Designing a nanobody against a DUF1902 protein

The target is a DUF1902 domain-containing protein from Micromonosporaceae, and the sequence here may be just one domain of it.

Target: MSRAYRVIVTREDDAWLADVPDLPGTQTFARNLPSLDANVREAIALTEDLPEGAEVDLAISYEYRTGDA

The binder is a nanobody of 122 residues, with binding loops called CDR1, CDR2 and CDR3.

Starting design: QVQLQESGGGLVQAGGSLRLSCAVSGSVSSIALVGWYRQAPGKQREFVASILDNGPTLYRDSVKGRFTISRDNAKNTVYLQMNSLKPEDTAVYYCNAETLPRRPSSPGDEYWGQGTQVTVSS

Computed backbone of the complex, before any changes:
């Protein structure tokens, strides 16, 4: 059983933006969702100082927020 | 090279449930994401939910907790289970798939189904 990282996703122009509330300052972006997921996992792994490759097993809960600026 | 076929739409009373299916065929190994959009008359098409090939899901906040996206890899089919339906969920629902090219200089490809009508009566 793994704990999920909550990731808030917004859309701005042609980019997807991600913020990890439980890890302040952990933010990333990508032009498509598959790349965003990869970037989020890398950012969490770096912030948490995880072993190489551990990011693939992270449990992540994404929430897309509309209308928030 | 990727074909999407939606099914499962129909007429349902408010509070009811429907399950949409999106059968994916063709070059399925190149698909990185499958998702659902919807469009009501006179409105812009809006994101509903998506599921990545490695499992994570993303939901529009207005449907989170009511809708569930899932995948059956053996059938190459993605489902959208819609519970607690409201009249404002009435729309044509479109299945969408995206590929992610491995080369930075190449754009990814995007594919769309024909749409399936969901009508929620009060």
């Amino acid at each position: 059983m793994s704990r999920a990282y909550r990731v808030i996703v917004t859309r701005e122009d042609d980019a997807w933006l991600a913020d990890v509330p439980d890890l302040p300052g952990t933010q990333t972006f990508a032009r498509n969702l598959p790349s965003l997921d990869a970037n989020v996992r890398e950012a969490i792994a770096l912030t948490e100082d995880l072993p190489e490759g551990a990011e693939v097993d992270l449990a992540i809960s994404y929430e897309y927020r509309t209308g928030d600026a | 090279q990727v074909q999407l076929q939606e099914s499962g739409g129909g007429l349902v009373q408010a509070g009811g449930s429907l399950r949409l299916s999106c059968a994916v065929s063709g070059s399925v190994s190149s698909i990185a994401l499958v998702g659902w959009y919807r469009q009501a008359p006179g409105k812009q098409r809006e994101f509903v939910a998506s599921i990545l090939d490695n499992g994570p899901t993303l939901y529009r906040d207005s449907v989170k907790g009511r809708f569930t996206i899932s995948r059956d890899n053996a059938k190459n089919t993605v489902y959208l289970q819609m519970n607690s339906l409201k009249p404002e969920d009435t729309a044509v629902y479109y299945c969408n798939a995206e590929t992610l090219p491995r080369r930075p200089s190449s754009p990814g490809d995007e594919y769309w189904g024909q749409g399936t009508q969901v009508t929620v009566s009060s």

The site spans a loop and helix from target R31 to R41, a strand and loop from I60 to T66, and the strand residues V9 and W16. Numbering runs sequentially along each chain, not by an antibody scheme. All structures here are computed, and every verdict on binding is a prediction from a modeled interface, not a measurement.

Each design makes one swap in the binder and is compared with the reference, the best design so far. The first reference is the starting design, which the model cannot place on the target with confidence.

Does A32M, in CDR1, make the binder hold the target more tightly than the reference?

Result: No, predicted binding is weaker. Neither alanine nor the longer methionine gives a reliable pose, so there are no contacts to explain the drop.

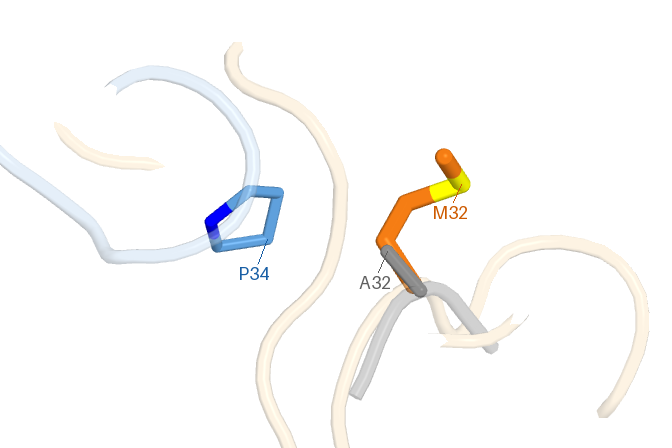
Binder swap A32M near target P34, with the old side chain in gray, the new one in orange and the target in blue. The close-ups each come from a single predicted structure, whose polar contacts are dashed; only those that persist from model to model count as bonds in the text.

Were the binder to carry T57F, in CDR2, how would it fare?

Result: Likely on par with the reference. Trading a small polar side chain for an aromatic ring leaves the pose just as uncertain, and T57 stays.

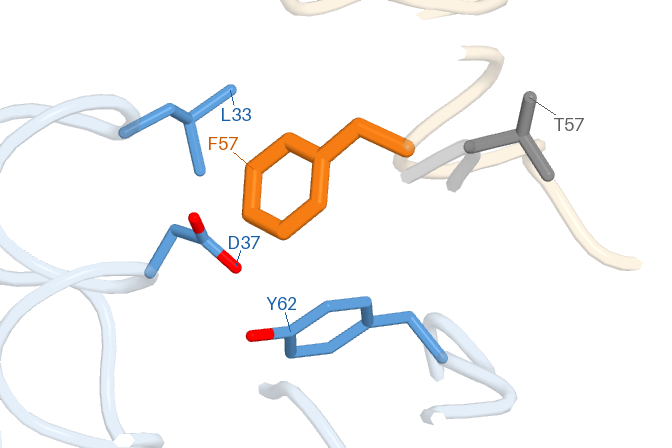
Binder swap T57F with target L33, D37 and Y62.

Which better describes the CDR2 variant Y59I, a stronger binder or a weaker one?

Result: A stronger one, by prediction, and it becomes the reference. A credible pose appears, with the backbone of binder I59 hydrogen-bonded to the backbone of target Y64. Isoleucine favors an extended chain, so it may help indirectly, by shaping this stretch to pair with the target's strand.

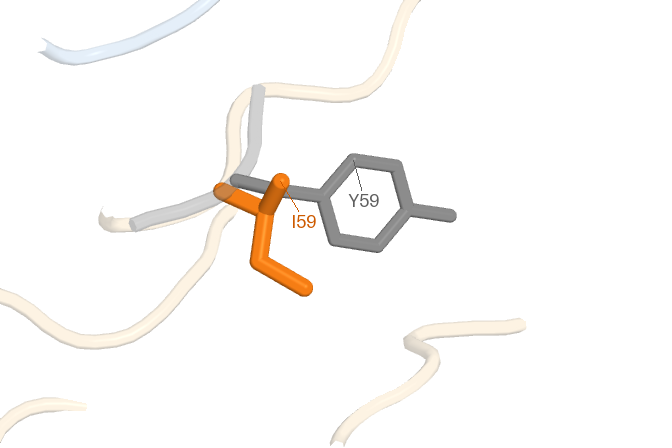
A close-up of binder swap Y59I.

Can L58V, next door in CDR2, be regarded as beneficial?

Result: No, it is predicted to make little difference. Binder L58 rests against target V9, L33, Y62, E63 and Y64. With the shorter valine, the nanobody docks differently and this position meets target R11, W16 and T66. Similar outcomes can hide different poses. L58 stays.

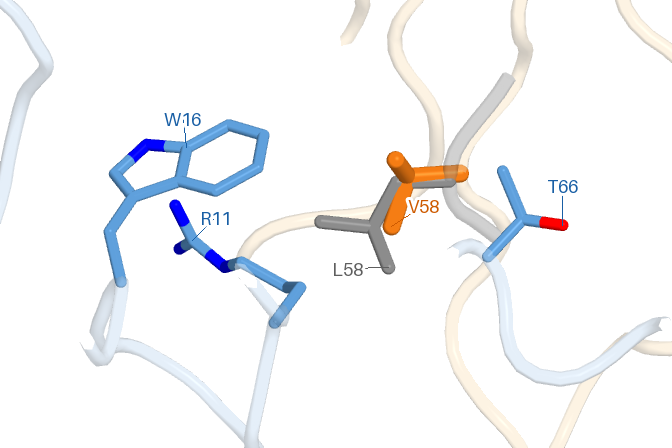
Binder swap L58V with target R11, W16 and T66, the old binder laid onto the new pose.

Is the CDR1 variant L33V worse at binding than the reference?

Result: No, it is predicted to be better, and it is kept. The binder's leucine presses against the target's own L33 and P34, whereas valine only grazes target L33. Since less contact does better, the leucine may have been crowding the start of the helix.

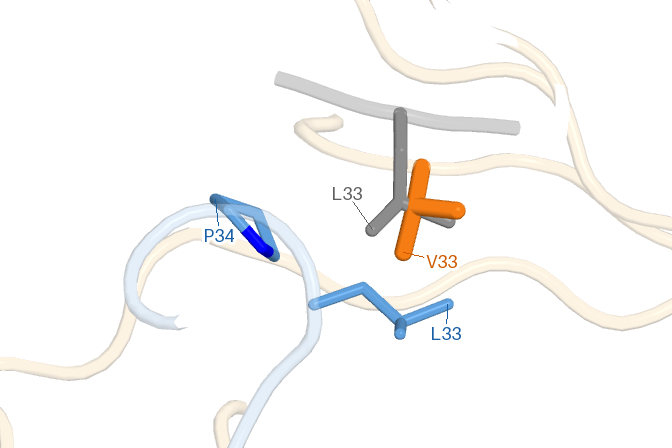
Binder swap L33V with target L33 and P34.

Does P56T, in CDR2, compromise binding?

Result: No, it is a predicted improvement and joins the reference. The binder's proline lies against target Y62. Threonine keeps that contact and adds a hydrogen bond to target R41. Its hydroxyl offers arginine a partner that proline's ring cannot, which plausibly accounts for the gain.

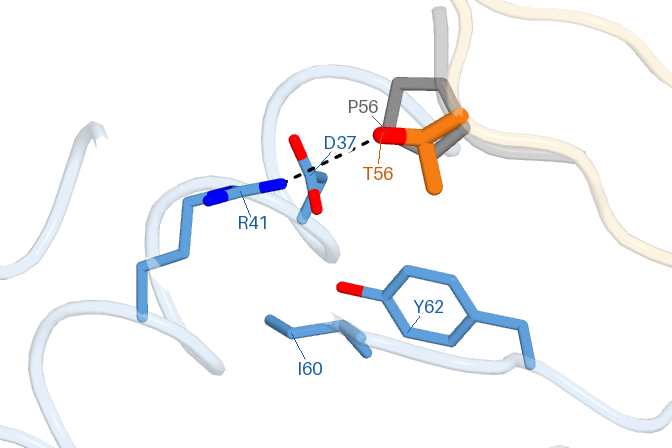
Binder swap P56T with target D37, R41, I60 and Y62.

Does P107T, in CDR3, tighten binding?

Result: No, predicted binding is essentially unchanged, so P107 stays. Either residue only brushes target R31. Binder D61 picks up a contact with target Y64, to no evident benefit.

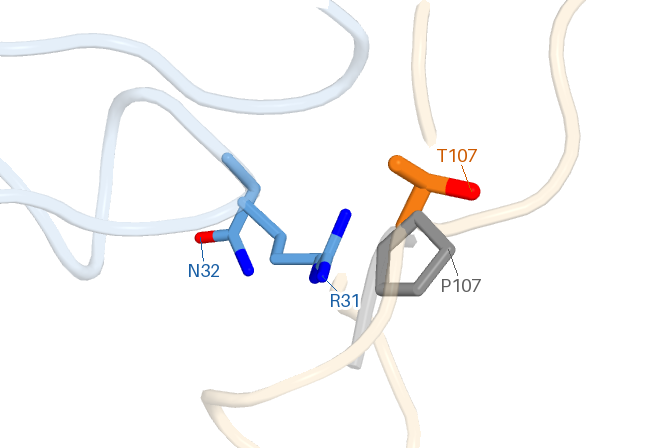
Binder swap P107T with target R31 and N32.

How would the binder fare with V33F in CDR1?

Result: Likely worse than the reference. Binder V33 by now sits against target P34, and phenylalanine reaches both P34 and L33. Binder D61 also gains a salt bridge to target R65, yet the design still loses ground. This fits the idea that position 33 has little room for bulk.

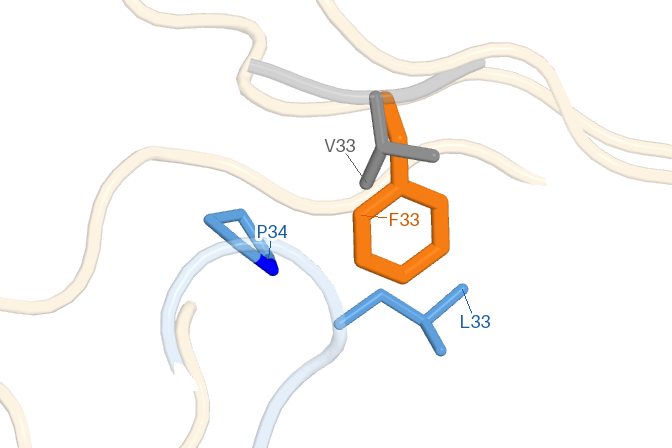
Binder swap V33F with target L33 and P34.

Is the CDR3 variant S106P a stronger binder or a weaker one?

Result: A much weaker one, the model predicts. Binder S106 uses its backbone to hydrogen-bond with target N32. Proline holds no lasting contact, and the pose changes. It lacks a backbone NH and restricts how a loop can bend, either of which could undo that bond.

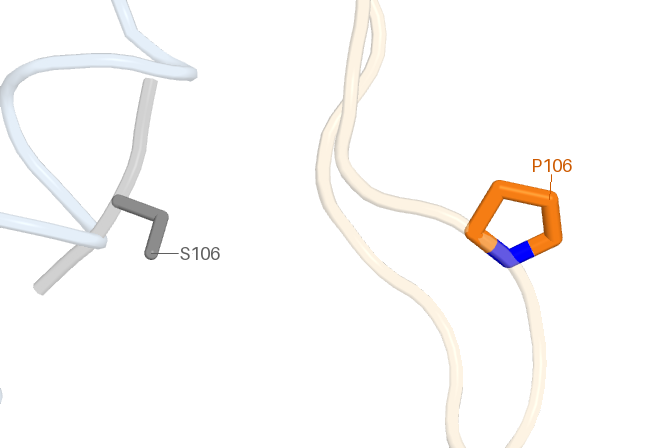
Binder swap S106P, with the old binder laid onto the new pose.

Does L58Y, in CDR2, benefit engagement of the target?

Result: Yes, it is predicted to help, and it is carried forward. Like leucine, tyrosine touches target V9, L33 and Y62. It gives up E63 and Y64, but reaches L36 and hydrogen-bonds to the target's backbone at L33 and D37. Binder I59 also gains a backbone pairing with target Y62. Tyrosine seems suited to this spot between helix and strand, with a ring for the hydrophobic side chains and a hydroxyl for the helix backbone.

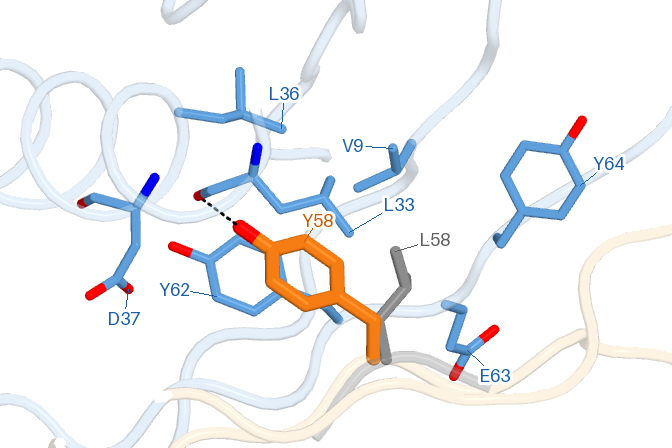
Binder swap L58Y with target V9, L33, L36, D37, Y62, E63 and Y64.

Is the CDR2 variant L52N a worse binder than the reference?

Result: Yes, far worse in the prediction. Binder L52 covers target L33, P34 and D37, and with asparagine there is no longer a trustworthy pose. The two are similar in size, so the likely problem is putting a polar amide against a largely greasy patch.

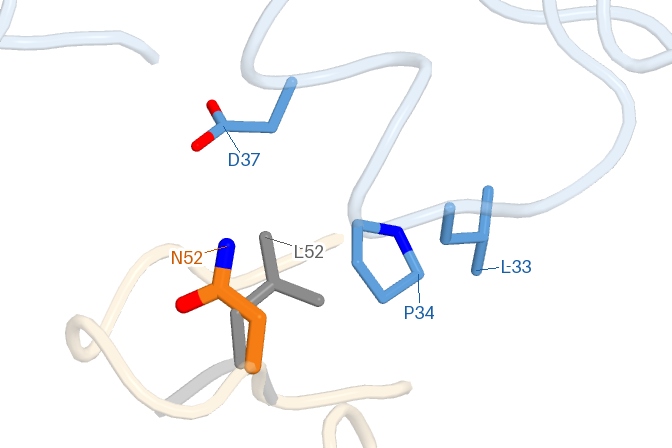
Binder swap L52N with target L33, P34 and D37, the variant laid onto the earlier design's pose.

Does I59F, in CDR2, compromise binding?

Result: Yes, predicted binding falls sharply. Binder I59 pairs backbone to backbone with target Y62 and Y64, while phenylalanine keeps no stable contact. The pose shifts, and binder K64 loses its salt bridge to target E63. The ring may disturb the geometry that strand pairing needs.

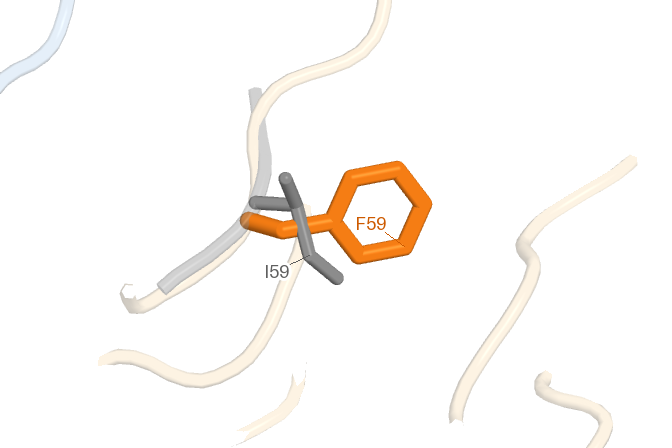
Binder swap I59F, with the old binder laid onto the new pose.

Does the CDR3 variant P104V bind more tightly than the reference?

Result: No, predicted binding is far weaker. Binder P104 has no persistent contact with the target, while valine meets target V56 in a different pose. No lost contact at this position explains the fall, though proline may be holding the loop in a useful shape.

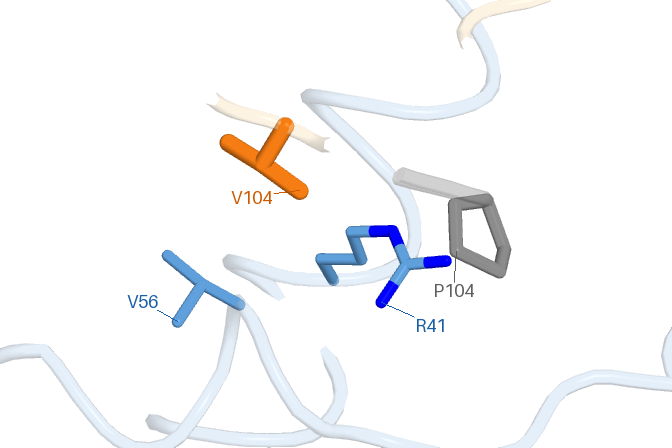
Binder swap P104V with target R41 and V56, the old binder laid onto the new pose.

Were the binder to carry I59Y, restoring the starting residue, how would it fare?

Result: Likely worse than the reference. Tyrosine keeps the backbone bond to target Y64 but loses the one to Y62. Binder K64 trades its salt bridge with target E63 for a hydrogen bond to S61, and binder T56 gains contact with target D37. Both aromatics trail isoleucine, consistent with a preference for its strand-forming shape, though why phenylalanine suffers more is unclear.

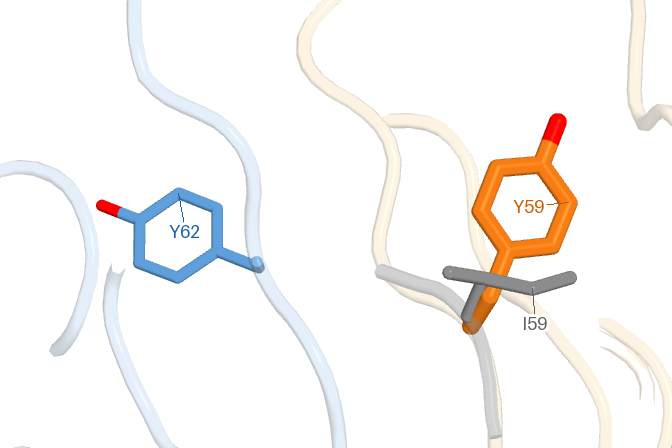
Binder swap I59Y with target Y62.

Does V33G, in CDR1, make a stronger binder or a weaker one?

Result: A stronger one, as modeled, and it becomes the reference. Where valine leans on target P34, glycine hardly reaches it. Binder E98 now meets P34, and the backbone of binder T99 hydrogen-bonds to target N32. Contacts from binder L52 to target L33 and from binder K64 to target E63 fall away. Removing the side chain seems to let CDR3 settle closer, in line with the trend toward small residues here.

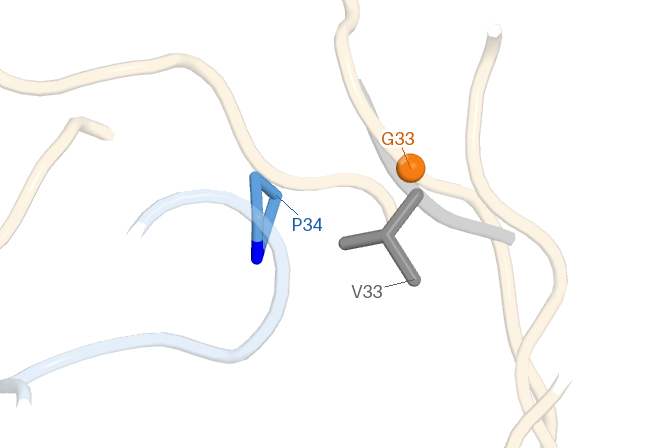
Binder swap V33G with target P34.

Can R103I, in CDR3, be counted as beneficial?

Result: No, it is predicted to be inconsequential, and R103 stays. Neither side chain stays in touch with the target, which probably explains why losing a charge matters so little.

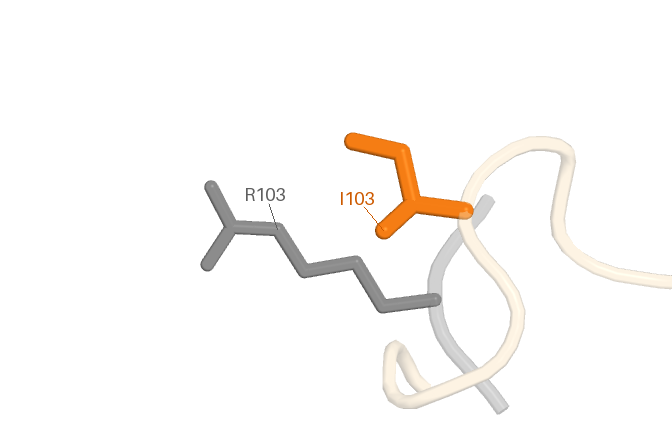
A close-up of binder swap R103I.

Is the CDR3 variant T99Q worse at binding than the reference?

Result: Yes, it is predicted to be far worse. The backbone bond from binder T99 to target N32 disappears, the pose changes, and glutamine only skims target P34. Glutamine has the same backbone groups, so the compact, branched threonine may be what positions them.

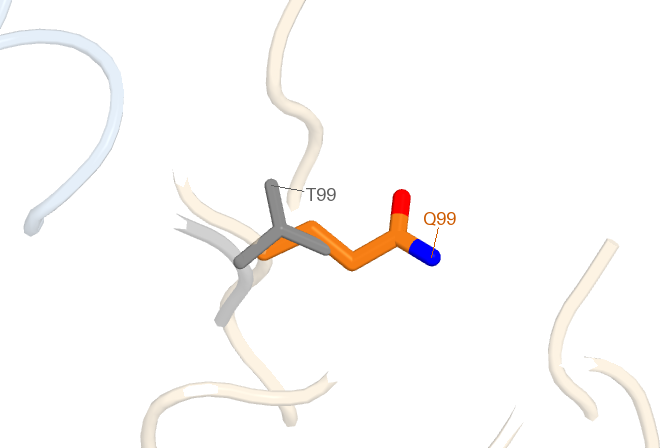
Binder swap T99Q, with the old binder laid onto the new pose.

The best design overall carries L33G/P56T/L58Y/Y59I. It is predicted to bind far better than the starting design, and its modeled interface is confident.

Final design: QVQLQESGGGLVQAGGSLRLSCAVSGSVSSIAGVGWYRQAPGKQREFVASILDNGTTYIRDSVKGRFTISRDNAKNTVYLQMNSLKPEDTAVYYCNAETLPRRPSSPGDEYWGQGTQVTVSS

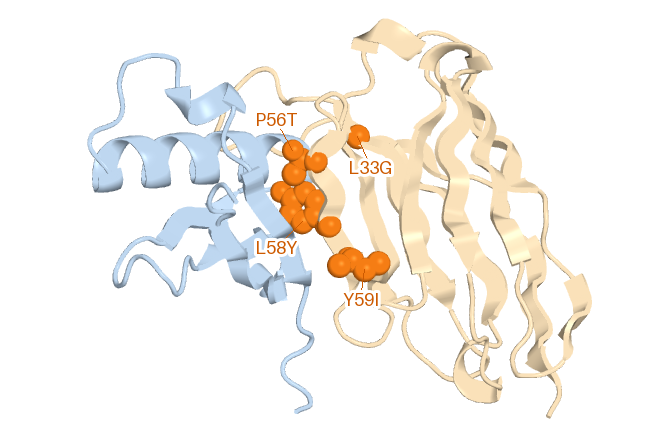
The whole final complex, with the target in pale blue, the binder in pale orange and the side chains that differ from the start as orange spheres.

So what does this target want? The predictions favor a binder whose CDR2 engages both the helix and the neighboring strand. That means a hydrophobic leucine at 52 against target P34 and D37, a threonine at 56 to hydrogen-bond with target R41, and a tyrosine at 58 that combines packing with bonds to the helix backbone. At 59 they favor isoleucine, whose backbone pairs with target Y62 and Y64.

Several untested binder residues support that core in the model. N54 hydrogen-bonds to target D37, and E98 and L100 rest on target P34. From the framework, F47 lies against target W16, L33 and Y64, D61 extends the backbone pairing, and K64 forms a salt bridge with target E63.

Near target N32 and P34, the predictions favor leaving room, with glycine at binder position 33 and threonine at 99. They disfavor bulk at 33, a polar amide at 52, aromatic rings at 59 and glutamine at 99. They also warn against removing the proline at 104 or adding one at 106, since a loop's shape may matter even where it has little contact with the target.